A tryptophan on a surface loop marks this binding site, flanked by an isoleucine and a proline, with aromatic and charged side chains nearby. The target was a barstar family protein from Brevundimonas sp., and the binder an antibody Fv. All structures and outcomes here were model predictions, and none was tested experimentally.

Target sequence: MPLRLEIESGKIDGLEDVHDLVAELPGLPIWFGRNLDALSELAYFVKEPLDIVLINSSALERRLGRRDYKALMSTLEDIRDSPNDDPNWQPVTLTLTPLRR

Starting Fv: VH: DVQLQESGPSLVKPSQTLSLTCSVTGDSISNDALSWIRKFPGNRLEYMGFVISESYIYYNPSLKSRISITRDTSKNQYYLDLNSVTTEDTATYYCANDNRGYWGQGTLVTVSA VL: DIVLTQSPATLSVTPGNSVSLSCRASQSIGSNLHWYQQKSHESPRLLIKYANKLMSGIPSRFSGSGSGTDFTLSINSVETEDFGMYFCQQSNSLPLTFGGGTKLEIK

Predicted starting complex, target first:
Amino acid sequence: MPLRLEIESGKIDGLEDVHDLVAELPGLPIWFGRNLDALSELAYFVKEPLDIVLINSSALERRLGRRDYKALMSTLEDIRDSPNDDPNWQPVTLTLTPLRR
Amino acid sequence: DVQLQESGPSLVKPSQTLSLTCSVTGDSISNDALSWIRKFPGNRLEYMGFVISESYIYYNPSLKSRISITRDTSKNQYYLDLNSVTTEDTATYYCANDNRGYWGQGTLVTVSA
Amino acid sequence: DIVLTQSPATLSVTPGNSVSLSCRASQSIGSNLHWYQQKSHESPRLLIKYANKLMSGIPSRFSGSGSGTDFTLSINSVETEDFGMYFCQQSNSLPLTFGGGTKLEIK
Repeated sequence: MPLRLEIESGKIDGLEDVHDLVAELPGLPIWFGRNLDALSELAYFVKEPLDIVLINSSALERRLGRRDYKALMSTLEDIRDSPNDDPNWQPVTLTLTPLRR
Repeated sequence: DVQLQESGPSLVKPSQTLSLTCSVTGDSISNDALSWIRKFPGNRLEYMGFVISESYIYYNPSLKSRISITRDTSKNQYYLDLNSVTTEDTATYYCANDNRGYWGQGTLVTVSA
Repeated sequence: DIVLTQSPATLSVTPGNSVSLSCRASQSIGSNLHWYQQKSHESPRLLIKYANKLMSGIPSRFSGSGSGTDFTLSINSVETEDFGMYFCQQSNSLPLTFGGGTKLEIK
């Protein structure tokens, strides 16, 4: 059963909130780094496929500011787009829901 | 009640390979990350390396080429090999479950002619 | 490598008094700092992760604070079972590194 990382833009006031959500994922070491460099390797650390879901994603840049938003999105897109054939690199999907009905 | 137990020789001669086993009991944690850490005389601690998965094994650059960490998840065992040891490798060696923060009791290995 | 400097090297305290132990990083590590206790003849035990998150089963008299380069472990009303070594450890960058430790001993 795939793991789910939900990033609700309305609950995000900075990258530390994103790192808090990542830290709740099962299977991570207690020393997993709270930084974007560590996040970029997340697919090696999780033991199951991972669904990353950005809820109300159109608001996220406003919540984080432009600099942090671009850094986060670049990191998440790199994880999604990695052509890593390693069987231990877990498949990652990234879903953006710009607005909710 | 997870337990970690280091085992192996307590005395190794210079230039030989130091080989240790970490046995995990009380719970099947084949997916947990595991570190090897050593404590030198004088209380200095050094992370030697860790294994996250078959594709992510990290070795401290200070031990580059001399160290090998492997595991057998069917036996809940992890292995440390340190090649070409010298007296400076005398230390207490610990394995630690990184997901739960538990350490084994440690095993003293003395490197001496 | 990130160097962690702990001070003081030895701290003598009468039980019942409060103490603070310092850990300083050679560069910013955010909140990626963890505190271990090692009593005589025992394995290290994780007290606090990510600077201020108390591990389950650790008495509430222990607390941590700080971010960036300066971190503090506080013990409010030290008890006799608290004597021993305390180490900080960073996980911001590989290799993972430890501080040199602070020995907490009875005055």

Numbering is sequential along each chain. Binder residues are labelled VH or VL, and unlabelled residues belong to the target. Each mutant was built on and compared with the template, the best design up to that point.

The first mutant combined VH Ser53 to Arg, VH Tyr56 to Phe, VH Gly101 to Tyr and VL Asn32 to Phe. VH Ser53 had touched Asn88, and VH Gly101 had grazed Ile30. VH Tyr56 had hydrogen-bonded to Glu41 and lain against Tyr44 and Phe45, while VL Asn32 had bonded to the Arg34 backbone. The substitutions were predicted to render the Fv far less sticky toward the target. No reliable bound arrangement emerged, so contacts could not explain the drop, and the template stayed.

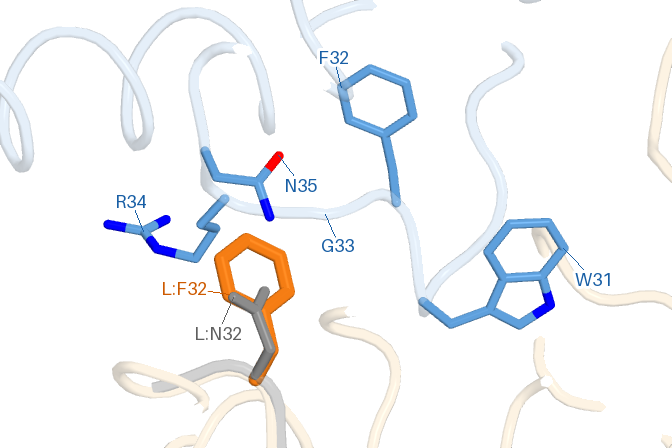
VL Asn32 to Phe is overlaid on the template's pose near Gly33, Arg34 and Asn35, with the old side chain gray, the new one orange and target residues blue. The close-ups each come from a single predicted structure, whose polar contacts are dashed; only those that persist from model to model count as bonds in the text.

VL His34 to Leu replaced a CDR-L1 ring that had rested against Trp31. The swap left a stronger predicted binder, which became the template. The leucine contacted Ile30, while VL Tyr50 met Ala23. Hydrogen bonds from VL Tyr50 and VL Ser91 to the target backbone were lost, so the gain probably came from a compact, nonpolar side chain suiting the greasy Ile30 and Trp31 patch.

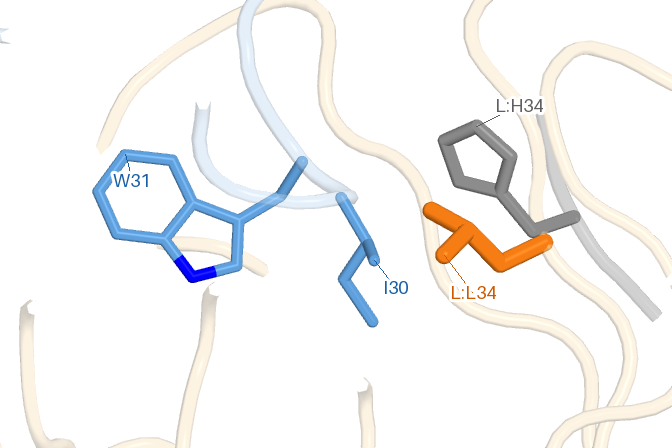
VL His34 to Leu is shown with Ile30 and Trp31.

VH Tyr56 to Phe, now alone, removed the CDR-H2 hydroxyl that had bonded to Glu41. The mutant was a worse predicted binder than the template and was dropped. The ring still lay against Tyr44 and Phe45, which suggested that the missing hydrogen bond accounted for the cost in this setting.

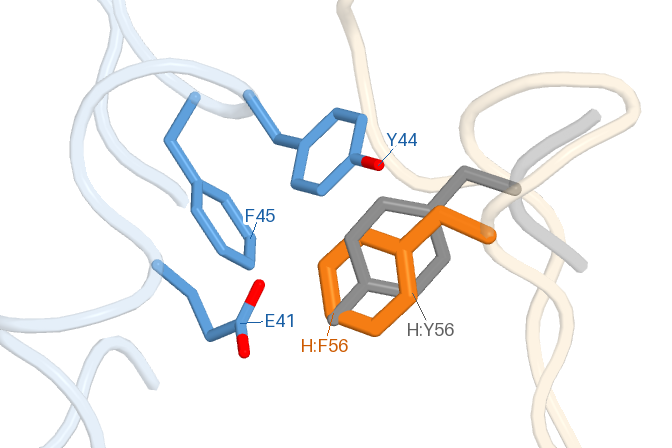
VH Tyr56 to Phe is shown with Glu41, Tyr44 and Phe45.

Next came VH Asp32 to Glu, VH Ala33 to Val, VH Ser55 to Thr and VH Gly101 to Pro. The aspartate had formed a salt bridge with Lys47, and the serine a hydrogen bond with Asp86. The alanine had only brushed Pro29 and Lys47, and the glycine Ile30. The set appeared to boost predicted binding and was carried forward. VH Val33 now nestled against Pro29, Trp31 and Phe45, and VH Pro101 against Ile30. VH Thr55 kept the Asp86 bond, and VH Ser53 switched its hydrogen bond from Asn88 to Asp86. VH Glu32 hardly reached Lys47 here, though later models of this template showed the salt bridge. Filling space beside hydrophobic residues plausibly helped, but no substitution could be credited individually.

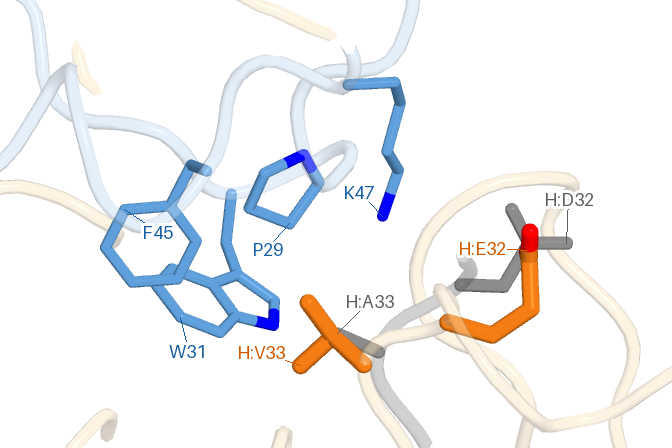
VH Ala33 to Val and VH Asp32 to Glu are shown with Pro29, Trp31, Phe45 and Lys47.

VH Phe50 to Asn, VH Asn99 to Ala and VH Pro101 to Met were tried together. The phenylalanine had contacted Trp31 and Phe45, the asparagine had bonded to the Gly27 backbone, and the proline had met Ile30. The modelled Fv came out less sticky, and the template was kept. VH Met101 still reached Ile30, but VH Asn50 scarcely met Trp31, and VH Ala99 only skimmed the loop. Losing the aromatic cover, the hydrogen bond or both could have been responsible.

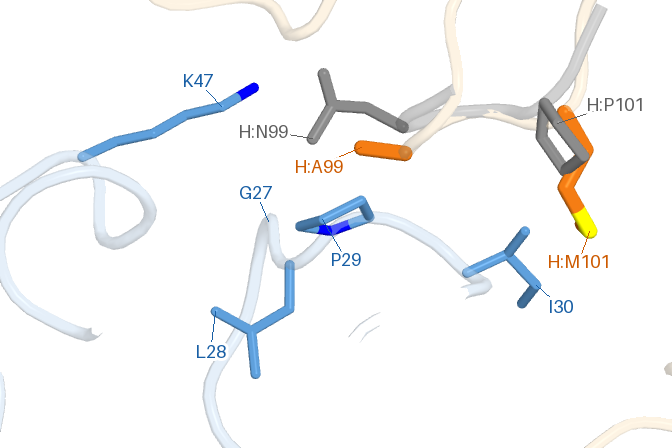
VH Asn99 to Ala and VH Pro101 to Met are shown with the Gly27 to Ile30 stretch and Lys47.

Another mutant carried VH Phe50 to Ser, VL Asn92 to Phe and VL Leu96 to Ala. VH Phe50 and VL Leu96 had both pressed on Trp31, while VL Asn92 had bonded to Asn35 through backbone and side chain. These swaps left a weaker predicted binder and were discarded. VL Phe92 retained the backbone bond, but VH Ser50 hardly reached Trp31 and VL Ala96 lost steady contact with the target. Shrinking the side chains around the tryptophan probably loosened its pocket.

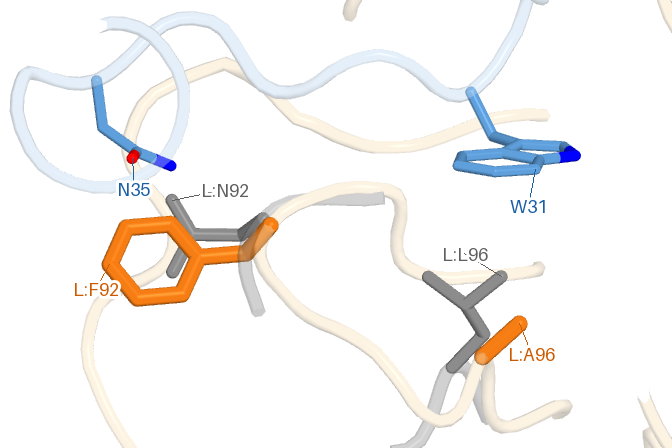
VL Asn92 to Phe and VL Leu96 to Ala are shown with Trp31 and Asn35.

Both CDR3 loops changed with VH Asp98 to Arg, VH Pro101 to Ile, VL Asn92 to Gly and VL Leu96 to Ile. VH Asp98 had hydrogen-bonded to Trp31 and paired backbone to backbone with Ile30. The others had contacted Ile30, Asn35 and Trp31, respectively. This was a far worse predicted binder, and it was not kept. The complex could not be modelled with confidence, leaving the cause open, although a long, positive arginine would be an awkward substitute for a short hydrogen-bond acceptor.

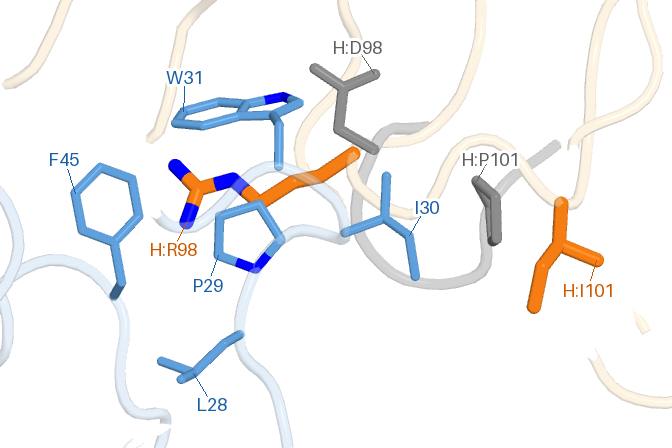
VH Asp98 to Arg and VH Pro101 to Ile are overlaid on the template's pose near Pro29, Ile30, Trp31 and Phe45.

VH Phe50 to Thr, VH Asp98 to Met and VL Asn92 to Thr again altered two neighbours of Trp31 and a partner of Asn35. The combination appeared to compromise predicted binding severely, so the template stood. VL Thr92 preserved the Asn35 bonds. VH Met98 kept the backbone pairing and touched Pro29 and Trp31, but no longer hydrogen-bonded to the tryptophan. VH Thr50 lost Phe45, and VH Val33 lost both Trp31 and Phe45. The indole ring may have needed a polar partner for its NH as well as close packing.

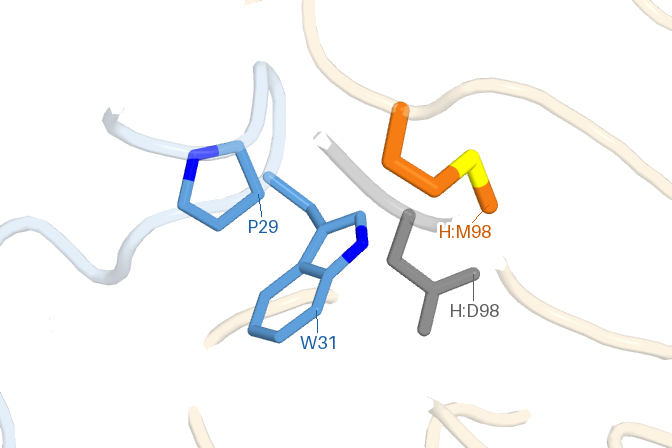
VH Asp98 to Met is shown with Pro29 and Trp31.

VH Ile52 to Leu was joined by VL Ser31 to Asp and VL Leu94 to Arg. The isoleucine had touched Phe45, the serine had bonded to Arg34, and the leucine had made no lasting contact. The changes rendered the modelled Fv stickier, and it became the template. VH Leu52 spread across Tyr44, Phe45 and Asn88, while VL Arg94 formed a salt bridge with Glu41. VL Asp31 lost the Arg34 bond and sat near the like-charged Glu16, so it may have been a passenger while broader packing and the new ion pair supplied the gain.

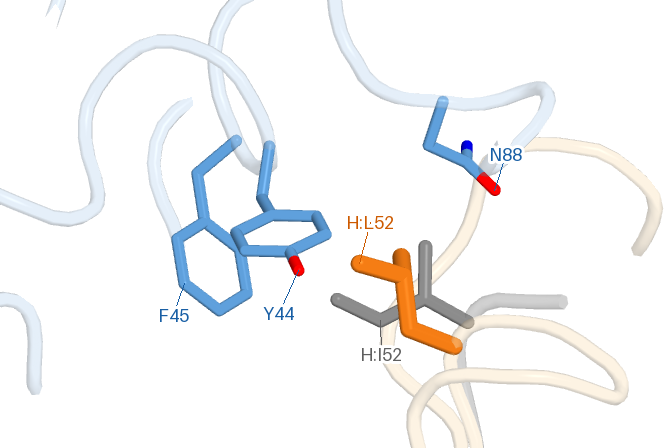
VH Ile52 to Leu is shown with Tyr44, Phe45 and Asn88.

VH Tyr56 to Phe returned alongside VH Thr55 to Asn and VL Ser91 to Ile. The old residues had bonded to Glu41, bonded to Asp86 and touched Trp31, respectively. The swaps left a roughly equal predicted binder, and the template was retained. Both hydrogen bonds vanished, and VL Leu34 lost its contacts, but VL Ile91 and the framework residue VH Tyr47 lay against Trp31. Since VH Phe56 alone had been unfavourable, this packing may have compensated, or VL Arg94 may already have satisfied Glu41.

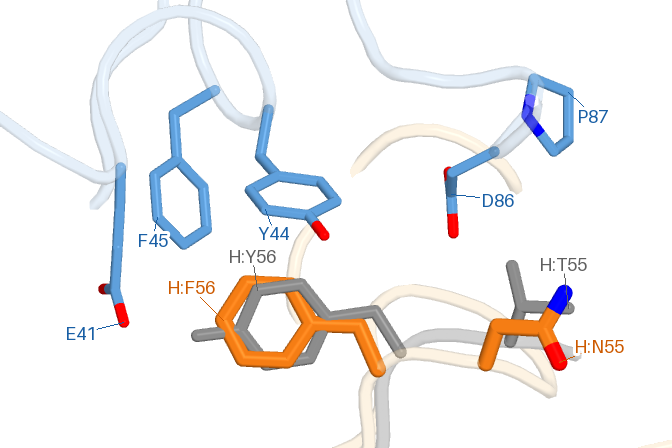
VH Tyr56 to Phe and VH Thr55 to Asn are shown with Glu41, Tyr44, Phe45 and Asp86.

The next mutant held VH Phe50 to Pro, VH Leu52 to Ser, VL Leu34 to Trp and VL Arg94 to Asp. The first three positions had covered the nonpolar surfaces of Ile30, Trp31, Tyr44 and Phe45 between them, and the arginine had paired with Glu41. It was a much worse predicted binder and was set aside. VL Trp34 kept its contacts and bonded to the Ile30 backbone, but VH Pro50 and VH Ser52 made only glancing contact, and VL Asp94 faced Glu41 with like charge. Lost packing and repulsion probably both contributed.

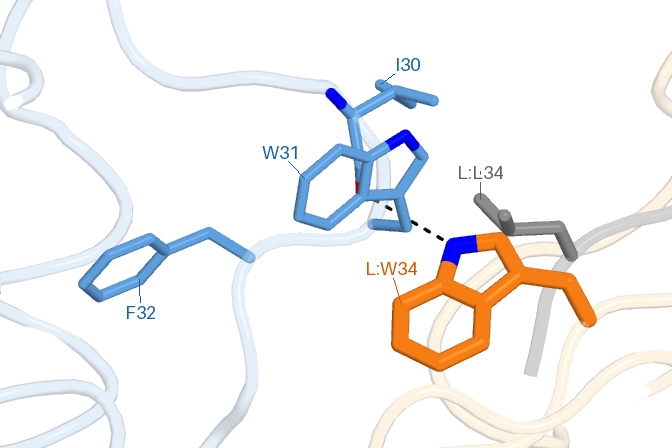
VL Leu34 to Trp is shown with Ile30, Trp31 and Phe32.

VH Glu32 to Asp, VH Leu52 to Tyr and VL Asn32 to His changed the respective partners of Lys47, the Tyr44 and Phe45 patch, and Gly33 and Arg34. They appeared to compromise predicted binding heavily and were not adopted. The Lys47 salt bridge survived, and VH Tyr52 added hydrogen bonds to Asn88 and the Tyr44 backbone. However, VL His32 lost the bond to the Arg34 backbone, and VH Ser53 and VH Thr55 let go of Asp86. Those losses may have outweighed the additions.

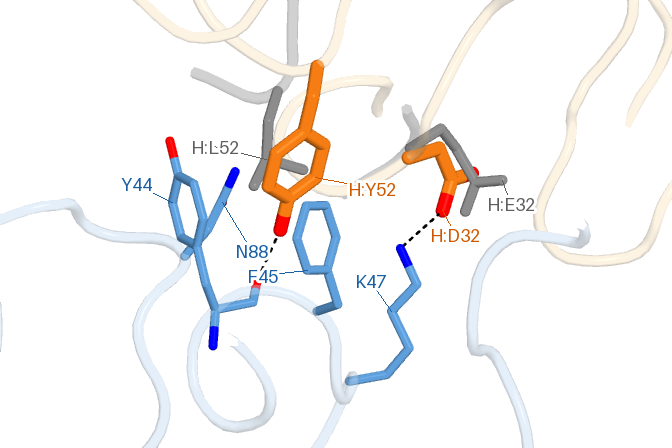
VH Leu52 to Tyr and VH Glu32 to Asp are shown with Tyr44, Phe45, Lys47 and Asn88.

VH Leu52 to His tested the position over Tyr44, Phe45 and Asn88 by itself. It made the modelled Fv neither noticeably more nor less sticky, so leucine stayed. Histidine kept the packing and added hydrogen bonds involving Tyr44 and Asn88. Their benefit was perhaps cancelled by the cost of stripping water from a polar ring.

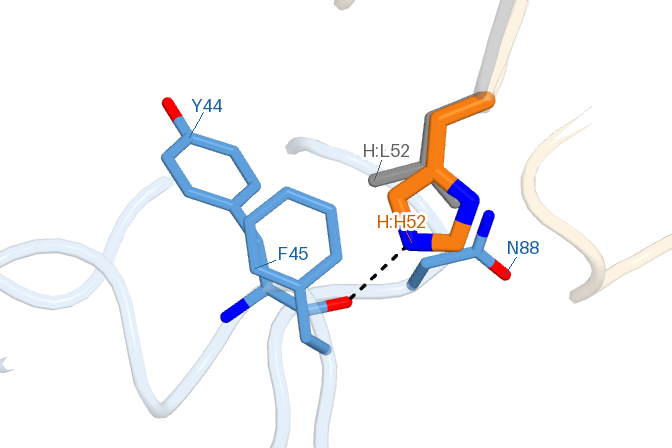
VH Leu52 to His is shown with Tyr44, Phe45 and Asn88.

VH Glu32 to Leu, VL Asn32 to Leu and VL Arg94 to Tyr replaced the polar partners of Lys47, the Arg34 backbone and Glu41. The swaps left a far weaker predicted binder, which was dropped. VL Leu32 still touched Arg34 and VL Tyr94 reached Trp31, but the salt bridges at the substituted positions and the backbone bond were gone. Hydrophobic contact apparently could not replace polar pairing here.

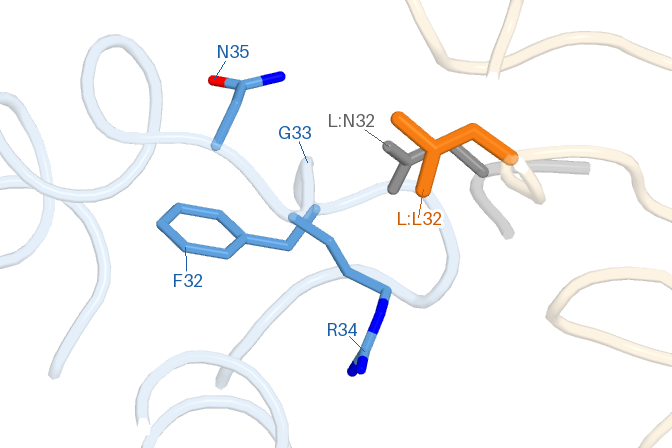
VL Asn32 to Leu is shown with Phe32, Gly33, Arg34 and Asn35.

VH Thr55 to Arg replaced a hydrogen-bond donor to Asp86. The mutant was about as good a predicted binder as the template, which remained in place. Arginine lay against Asp86 and formed a salt bridge with Asp85, probably an even trade of one polar interaction for another.

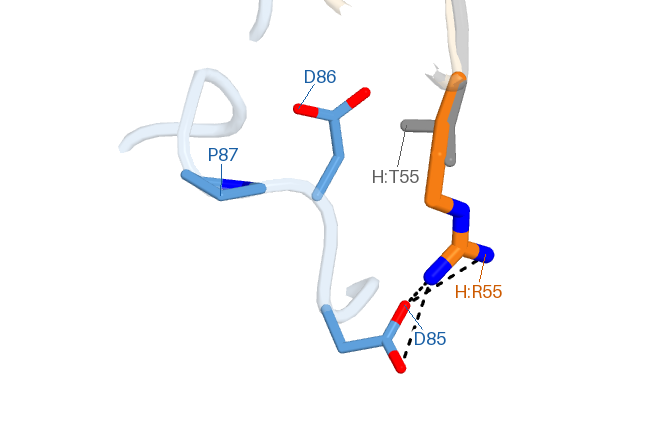
VH Thr55 to Arg is shown with Asp85, Asp86 and Pro87.

VL Tyr50 to Glu removed a CDR-L2 ring that had contacted Ala23 and Arg34 and bonded to the Phe32 backbone. It appeared neutral for predicted binding and was not carried forward. The glutamate formed a salt bridge with Arg34, while VL Lys53 paired with Glu24 but also came near the like-charged Arg34. The new ion pairs seemed only to repay what the tyrosine had provided.

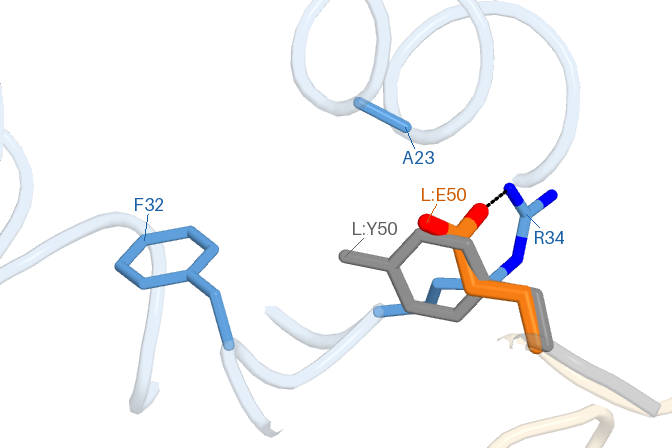
VL Tyr50 to Glu is shown with Ala23, Phe32 and Arg34.

The best design overall carried VH Glu32, Val33, Leu52, Thr55 and Pro101, with VL Asp31, Leu34 and Arg94. It was predicted to bind far better than the starting Fv, through a confidently modelled interface.

Final Fv: VH: DVQLQESGPSLVKPSQTLSLTCSVTGDSISNEVLSWIRKFPGNRLEYMGFVLSETYIYYNPSLKSRISITRDTSKNQYYLDLNSVTTEDTATYYCANDNRPYWGQGTLVTVSA VL: DIVLTQSPATLSVTPGNSVSLSCRASQSIGDNLLWYQQKSHESPRLLIKYANKLMSGIPSRFSGSGSGTDFTLSINSVETEDFGMYFCQQSNSRPLTFGGGTKLEIK

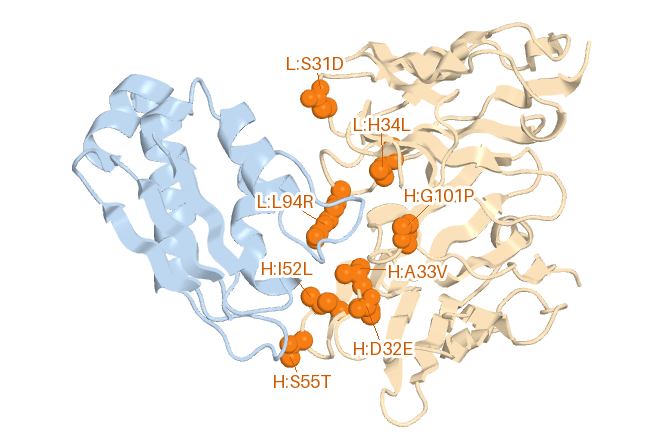
The final complex is shown with the target pale blue, the binder pale orange and side chains that differ from the start as orange spheres.

For this target, the predictions favoured a snug, mostly nonpolar enclosure around Ile30 and Trp31, built from VH Val33, VH Phe50, VH Pro101, VL Leu34 and VL Leu96, with VH Asp98 hydrogen-bonding to the tryptophan. Over Tyr44 and Phe45, they favoured leucine or histidine at VH 52 and tyrosine at VH 56. Around this core, the preferred design placed an acid at VH 32 for Lys47, a base at VL 94 for Glu41, and asparagine at VL 32 for the Arg34 backbone. VH 55 and VL 50 tolerated alternative polar partners.

The changes to avoid were shrinking VH Phe50, replacing VH Asp98 or VL Asn32, removing the VH Tyr56 hydroxyl without compensation, and putting an acid beside Glu41. Except for the tyrosine, these warnings rested on mutants with several substitutions. An extra hydrogen bond or salt bridge was not in itself enough to improve predicted binding.